# Interface mutations in a minibinder against a DUF2190 domain-containing protein

Target, a DUF2190 domain-containing protein: MTTPILTKAFRAGEKISGFLIVKANEDGTVGLAKAKTDKILGAANAVGAESGDMLDIDQAGWSEVRCGANVAFGDLLTSDANSCAVVAAAGDRILGVAIKDGAAGDVIPFRVM

Starting binder, 68 residues: SNPWLRGMTPSDIIEFLRRQIATYKKVGLSDEEILFVVKTNLRTILAENGEEYKYDALLAILKGIIAQ

The two are predicted to dock like this:
Amino acid sequence: MTTPILTKAFRAGEKISGFLIVKANEDGTVGLAKAKTDKILGAANAVGAESGDMLDIDQAGWSEVRCGANVAFGDLLTSDANSCAVVAAAGDRILGVAIKDGAAGDVIPFRVM
Amino acid sequence: SNPWLRGMTPSDIIEFLRRQIATYKKVGLSDEEILFVVKTNLRTILAENGEEYKYDALLAILKGIIAQ
């Protein structure tokens, strides 16, 4: 059995490096998430995007993200100020679930939520 | 891969996931959201042990725990 992967393209409102967490901007572009309360859309793929270019963001299935702190298998993830994944607390917007342990700076797989 | 997950008995798996379920409830996830995450985690653990065939039986137990 296969779970379909849903990917949507968004216009980048700024340069976005790979594996960083992105948010919806009010103007319909995407930007770097910088707070755990931002409207998280997902993580950029390895290629990222230049300002004005299209960026594919996985909306379902598995994706990859850079860690901003230590995370563990099964942790719920949100964004820190550097658009990197950290462990979420109550009230945080959730990126997804860590599938693997990661240290700060690592790129790990996560299940999109 | 997560090699520290290898060698878990069914009892180890259930207790580990029970603690995760408690955390997810504390964070405020709905039962449906918790079930989504638990399915993912159980699949991962069973794959590390080559025991995917146990999925349905363990999931049934975990569904009962989530409903508590």
């Amino acid at each position: 059995m296969t779970t379909p992967i849903l990917t949507k393209a968004f216009r980048a409102g700024e340069k976005i490096s790979g594996f960083l967490i992105v948010k919806a901007n009010e103007d319909g572009t995407v930007g770097l998430a910088k707070a755990k309360t931002d409207k998280i859309l997902g993580a950029a793929n390895a290629v990222g995007a230049e300002s004005g270019d299209m960026l594919d963001i996985d909306q379902a299935g598995w994706s990859e993200v850079r860690c901003g702190a230590n995370v563990a298998f099964g942790d719920l993830l949100t964004s820190d100020a550097n658009s990197c994944a950290v462990v979420a607390a109550a009230g945080d917007r959730i990126l997804g679930v860590a599938i693997k342990d990661g240290a700060a700076g690592d790129v790990i797989p996560f299940r999109v939520m | 891969s997560n090699p520290w997950l290898r060698g878990m008995t069914p009892s180890d798996i259930i207790e580990f996931l029970r603690r995760q379920i408690a955390t997810y409830k504390k964070v405020g996830l709905s039962d449906e959201e918790i079930l989504f995450v638990v399915k993912t985690n159980l699949r991962t653990i069973l794959a590390e042990n080559g025991e995917e065939y146990k999925y349905d039986a363990l999931l049934a137990i975990l569904k009962g725990i989530i409903a508590q």

The site spans several strands and loops of the target. Binder residues from the N-terminal loop and helices 1 and 2 surround target F73, while the end of helix 1 and the following loop cover target L76. The N-terminal loop also reaches target I99, K100 and D101, and helix 2 lies across target V97, R111 and M113.

All structures and changes in binding are computed, not measured. Each variant is made from, and compared with, the best design so far, called the template.

## The two helices and the N-terminal loop

The predicted interface of the T40I variant is worse than that of the template. Binder T40 both rests against target R111 and hydrogen-bonds to it, whereas isoleucine keeps only the packing. Binder F36 also loses contact with target M113. Removal of the hydroxyl is a plausible cause.

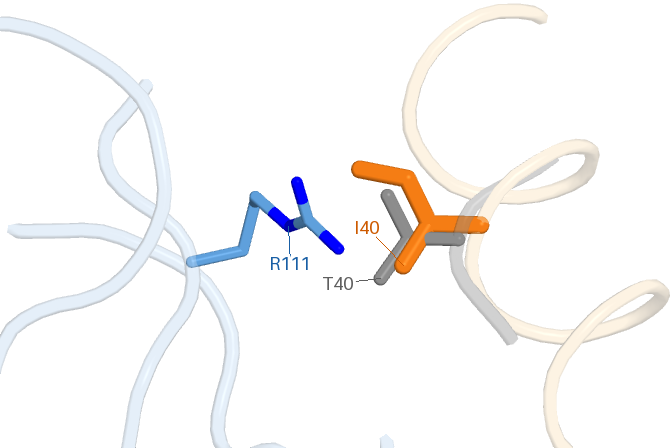
Binder mutation T40I beside target R111, with the old side chain in gray, the new one in orange and target residues in blue. Dashes in these pictures mark polar contacts in a single prediction; the text follows the consensus of the predictions, so the two can differ.

For the Q20Y/V27I variant, the predicted verdict is a greatly impaired binder. In the template, helix 1 residue Q20 hydrogen-bonds to the backbone of target F73, and binder V27 lies against target L76. The variant cannot be placed reliably on the target, so its contacts are unknown.

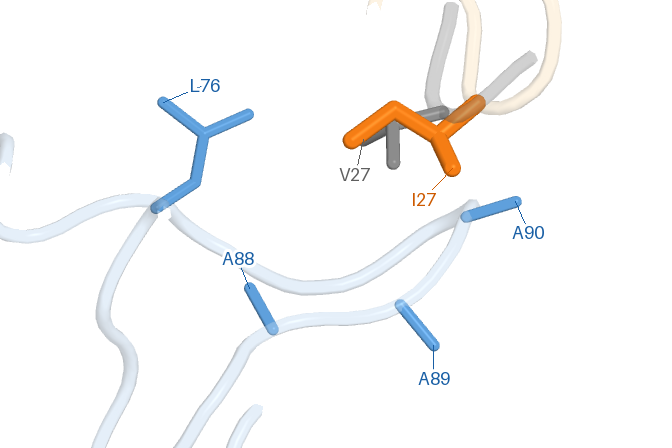
V27I overlaid on the template pose, with target L76, A88, A89 and A90.

The binder is next changed by W4R and S11E, and predicted binding improves. Binder W4 contacts target F73 and hydrogen-bonds to target D101; arginine exchanges these interactions for a salt bridge with D101. Position 11 in helix 1 has no stable target contact before or after. The charge pair is the likelier explanation, although the mutations are not separated. Both enter the template.

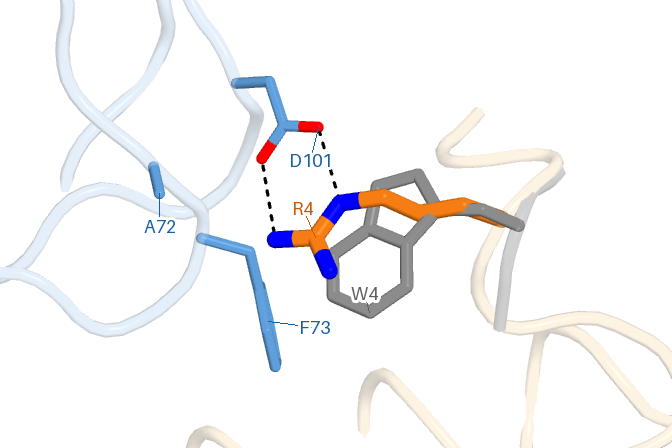
W4R with target A72, F73 and D101.

With R4P and F16Y, the interface is expected to be far worse than the template's, and no dependable binding mode emerges. Proline cannot keep the salt bridge to target D101, and tyrosine adds a hydroxyl to a helix 1 ring that meets target F73. Either change could be responsible.

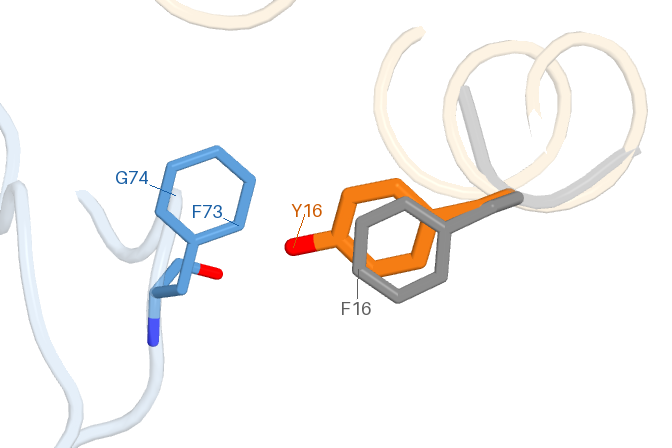
F16Y overlaid on the template pose, with target F73 and G74.

The L5V/Y24Q variant is modelled as a much weaker binder. Valine preserves the N-terminal loop's contact with target F73. Glutamine in helix 1 still reaches target L76 but lacks the tyrosine's hydrogen bond to the backbone of target G74. That loss may contribute, and a new contact between binder Q20 and target G74 evidently does not compensate.

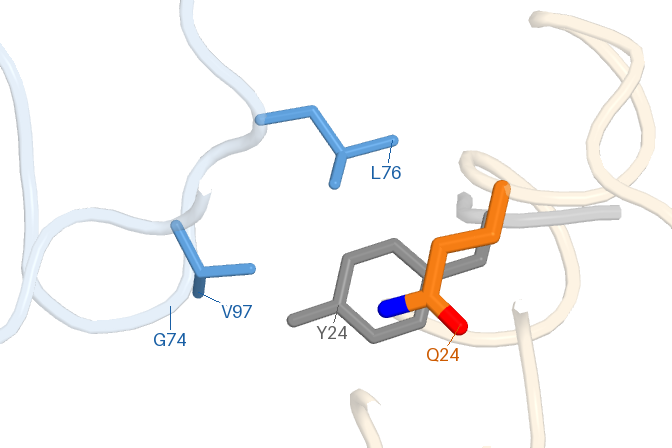
Y24Q with target G74, L76 and V97.

Introducing Y24L and N41W brings a large predicted impairment, with no reliable placement of the binder. Leucine cannot hydrogen-bond to target G74, and tryptophan may crowd the space where helix 2 residue N41 meets target F73. Their separate effects are unresolved.

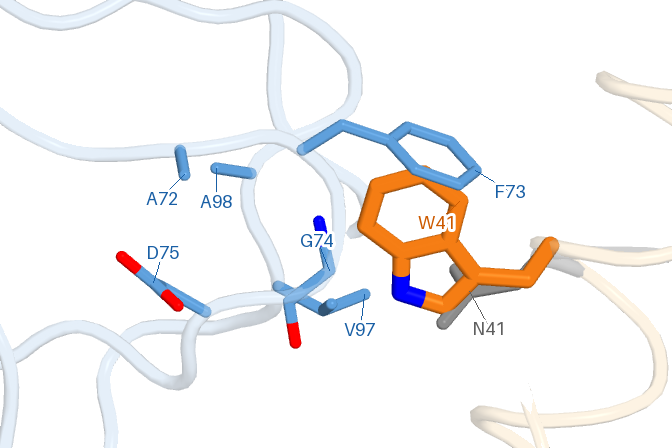
N41W overlaid on the template pose, with target F73, G74, D75 and V97.

The computed interface for S1P/R4E is far worse than that of the template. Binder residue 1 only grazes target K100 in either form. At binder position 4, the salt bridge gives way to a carboxylate close to target D101, making repulsion between like charges the more apparent explanation.

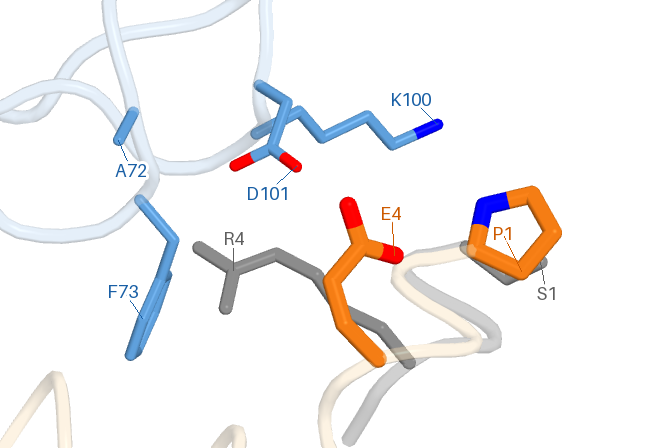
R4E and S1P with target A72, F73, K100 and D101.

## Around target G74, L76 and D101

For Y24H, the prediction is a severely impaired binder with no well-defined position on the target. Histidine is aromatic and can form hydrogen bonds, but it is shorter and more polar than tyrosine. This single mutation suggests that binder position 24 needs tyrosine's reach to bond with the target G74 backbone while covering target L76.

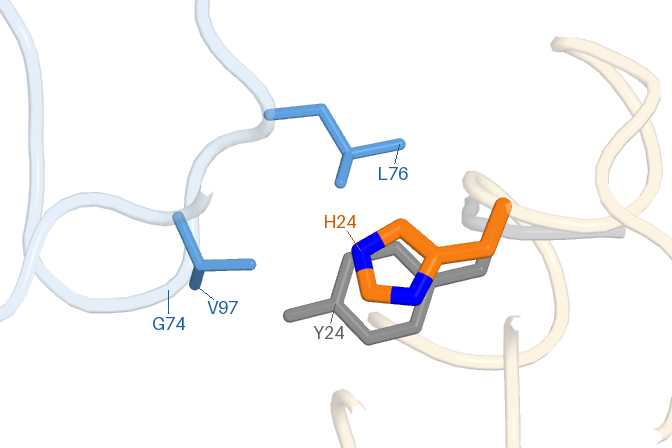
Y24H with target G74, L76 and V97.

The L29A mutation produces a large drop in predicted binding. Binder L29, in the loop between helices 1 and 2, sits against target L76, whereas alanine makes no lasting contact. Although binder E33 gains a contact with target M113, the lost hydrophobic cover appears to matter more.

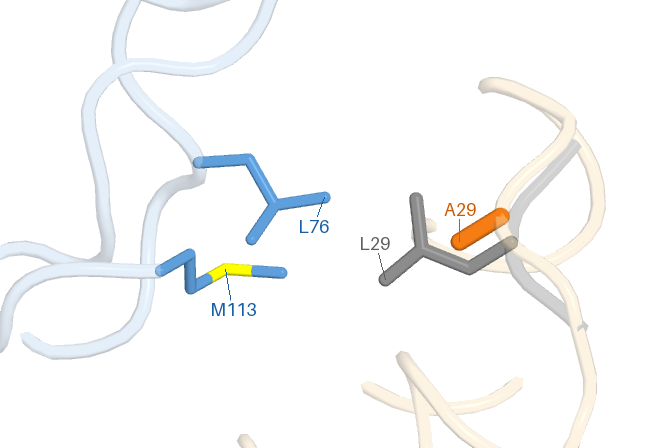
L29A with target L76 and M113.

The R4M/L5F interface is predicted to be worse than the template's. Phenylalanine at binder position 5 contacts target F73, as leucine does. Methionine at position 4 gives up the salt bridge with target D101 and finds no stable partner, which may account for the decline.

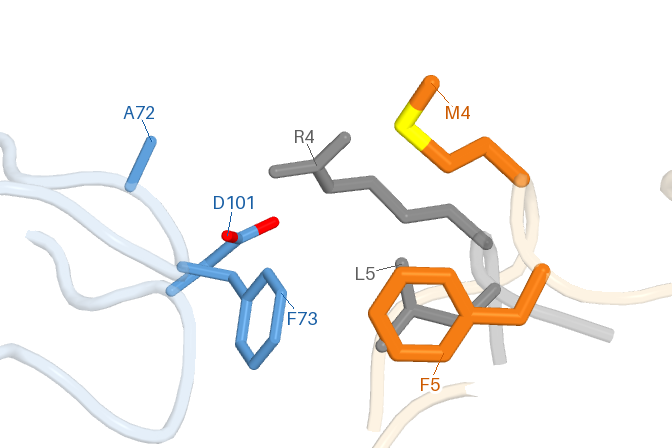
R4M and L5F with target A72, F73 and D101.

The computed verdict on V27A/F36Y is a much poorer binder. In the template, binder V27 contacts target L76 and A89; alanine merely brushes target L76 and A90. In helix 2, Y36 retains the contact with target R111 but loses target M113. Both mutations reduce nonpolar packing and could contribute, despite a new hydrogen bond from binder N2 to target D101.

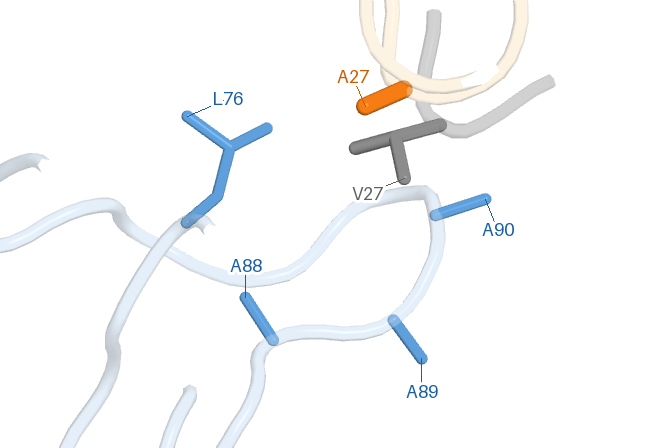
V27A with target L76, A88, A89 and A90.

Changing the binder by Q20E sharply reduces predicted binding and leaves the complex poorly defined. Glutamate is similar in size to glutamine, but its carboxylate cannot donate a hydrogen bond. Binder Q20 therefore probably acts as a donor to the target F73 backbone, where a negative charge would be hard to accommodate.

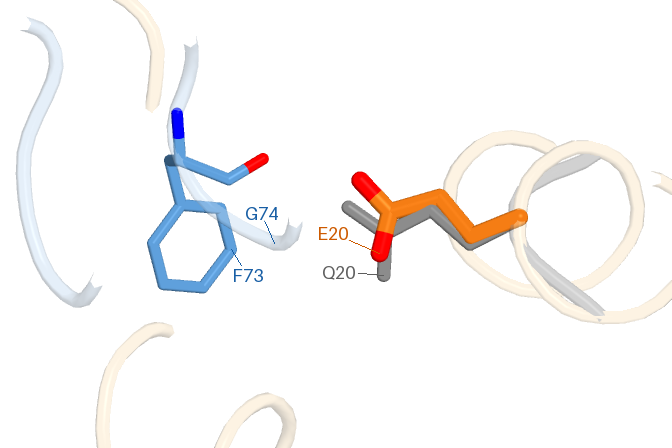
Q20E overlaid on the template pose, with target F73 and G74.

For F16N/Y24H, the modelled interface is far worse than that of the template, and its geometry is uncertain. The mutations replace the binder rings that meet target F73 and L76. Because Y24H alone is already highly unfavorable, this variant says little about asparagine at position 16.

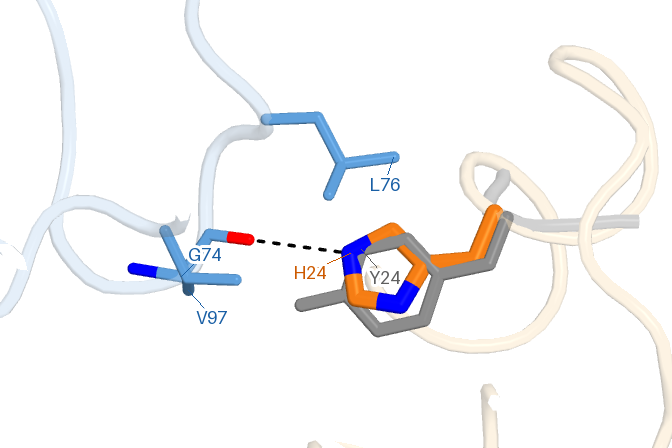
Y24H with target G74, L76 and V97.

## The target strands and the F73 and D101 loops

The K26V/V37L variant is predicted to be a greatly weakened binder. Position 26 in helix 1 only skims target A90 with either side chain. Helix 2 residue V37 contacts target V97 and M113, while leucine keeps only V97. The longer side chain may fit poorly, but these contacts do not fully explain so large an effect.

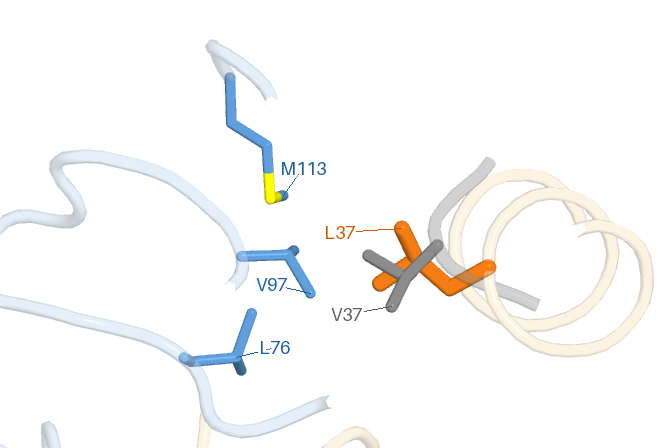
V37L with target L76, V97 and M113.

Combining Y24F with I45D leads to a large computed impairment and no trustworthy model of the complex. Phenylalanine lacks the hydroxyl that bonds to target G74, and aspartate puts a charge where helix 2 residue I45 meets target F73. Both are plausible liabilities, so the value of the hydroxyl alone remains open.

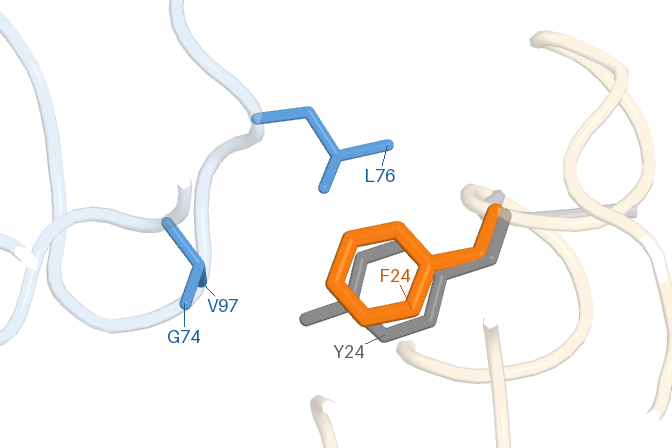
Y24F overlaid on the template pose, with target G74, L76 and V97.

With R4M alone, the expected interface is worse than the template's. Methionine is long and flexible but uncharged, and makes only glancing contact with target D101. With no second mutation present, the result supports a contribution from the arginine's salt bridge.

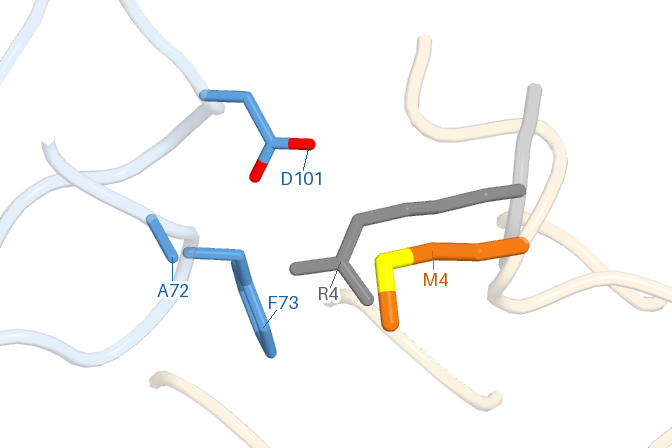
R4M with target A72, F73 and D101.

Q20Y on its own is modelled as a severely impaired binder, with no credible docking arrangement. The bulky ring probably cannot reproduce glutamine's hydrogen bond to the target F73 backbone. This mutation could suffice to explain the Q20Y/V27I result, leaving the effect of V27I unknown.

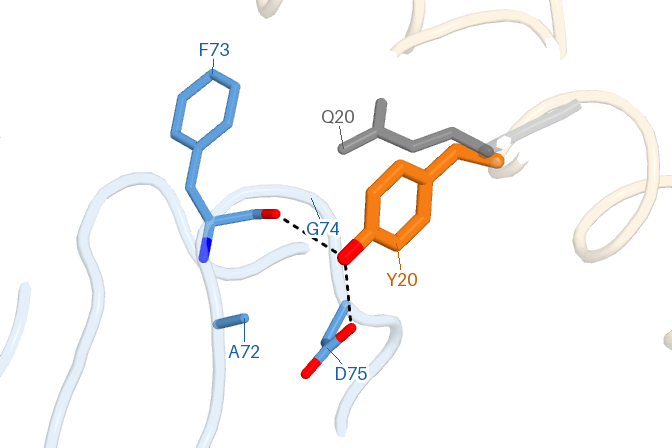
Q20Y with target A72, F73, G74 and D75.

The binder is changed by K39E and T44I, both in helix 2, and predicted binding is enhanced. Position 39 has no persistent target contact with either charge. Binder T44 contacts only target F73, whereas isoleucine also reaches target W62 and I99. Broader hydrophobic packing is a reasonable explanation, though K39E may contribute. Both mutations are carried forward.

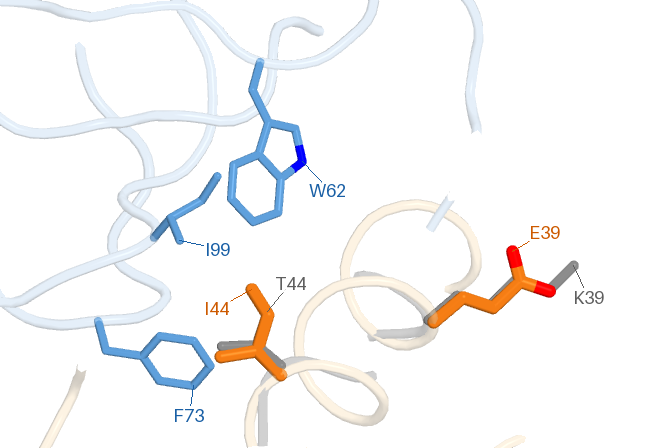
T44I and K39E with target W62, F73 and I99.

The predicted interface for N41L is better than that of the updated template. Leucine in helix 2 keeps the contact with target F73 and adds target G74, while the hydrogen bond from binder Q20 shifts from the target backbone at F73 to G74. A nonpolar side chain of roughly asparagine's size seems to suit this aromatic neighborhood. The mutation is retained.

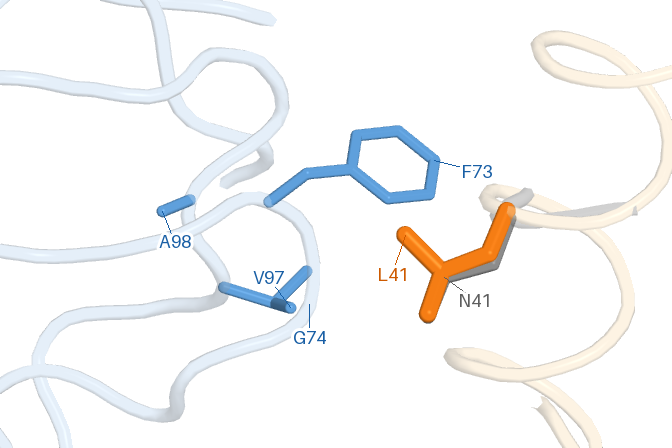
N41L with target F73, G74, V97 and A98.

## The complete interface

The best design carries W4R, S11E, K39E, N41L and T44I. It is predicted to bind far better than the starting design, and its interface is modelled with confidence.

Final binder: SNPRLRGMTPEDIIEFLRRQIATYKKVGLSDEEILFVVETLLRIILAENGEEYKYDALLAILKGIIAQ

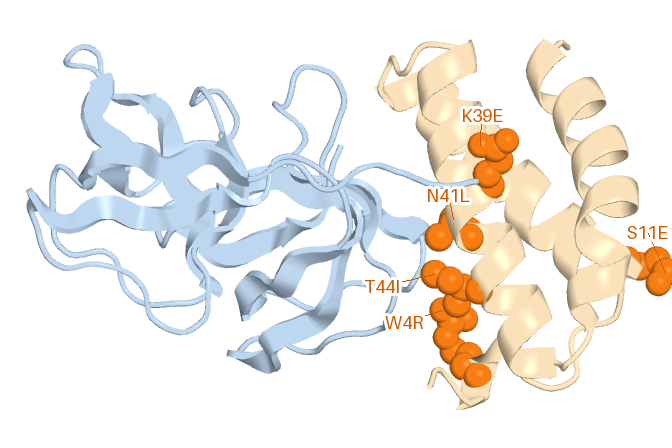
The final complex, with the target in pale blue, the binder in pale orange and side chains that differ from the start as orange spheres.

The predictions favor a hydrophobic enclosure for target F73, formed by binder L5, F16, L41, I44 and I45, with I44 extending to target W62 and I99. A second nonpolar group, binder Y24, V27 and L29, covers target L76. Beside it, binder F36 and V37 lie over target V97, R111 and M113. Several of these positions change only in double mutants, so their individual preferences are less certain than those of L29 and L41.

Among the polar contacts, the predictions favor glutamine at binder position 20 and tyrosine at 24, both bonding to the target backbone around G74. They also favor arginine at binder position 4 opposite target D101, and threonine at 40 to hydrogen-bond with target R111.

The binder changes to avoid, according to the models, are acidic or bulky residues at 20, shorter substitutes for Y24, truncation of L29, and loss or reversal of the charge at 4. Added hydrophobicity is favored where it extends the packing around target F73, and disfavored where it costs the hydrogen bond to target R111 or the salt bridge to target D101.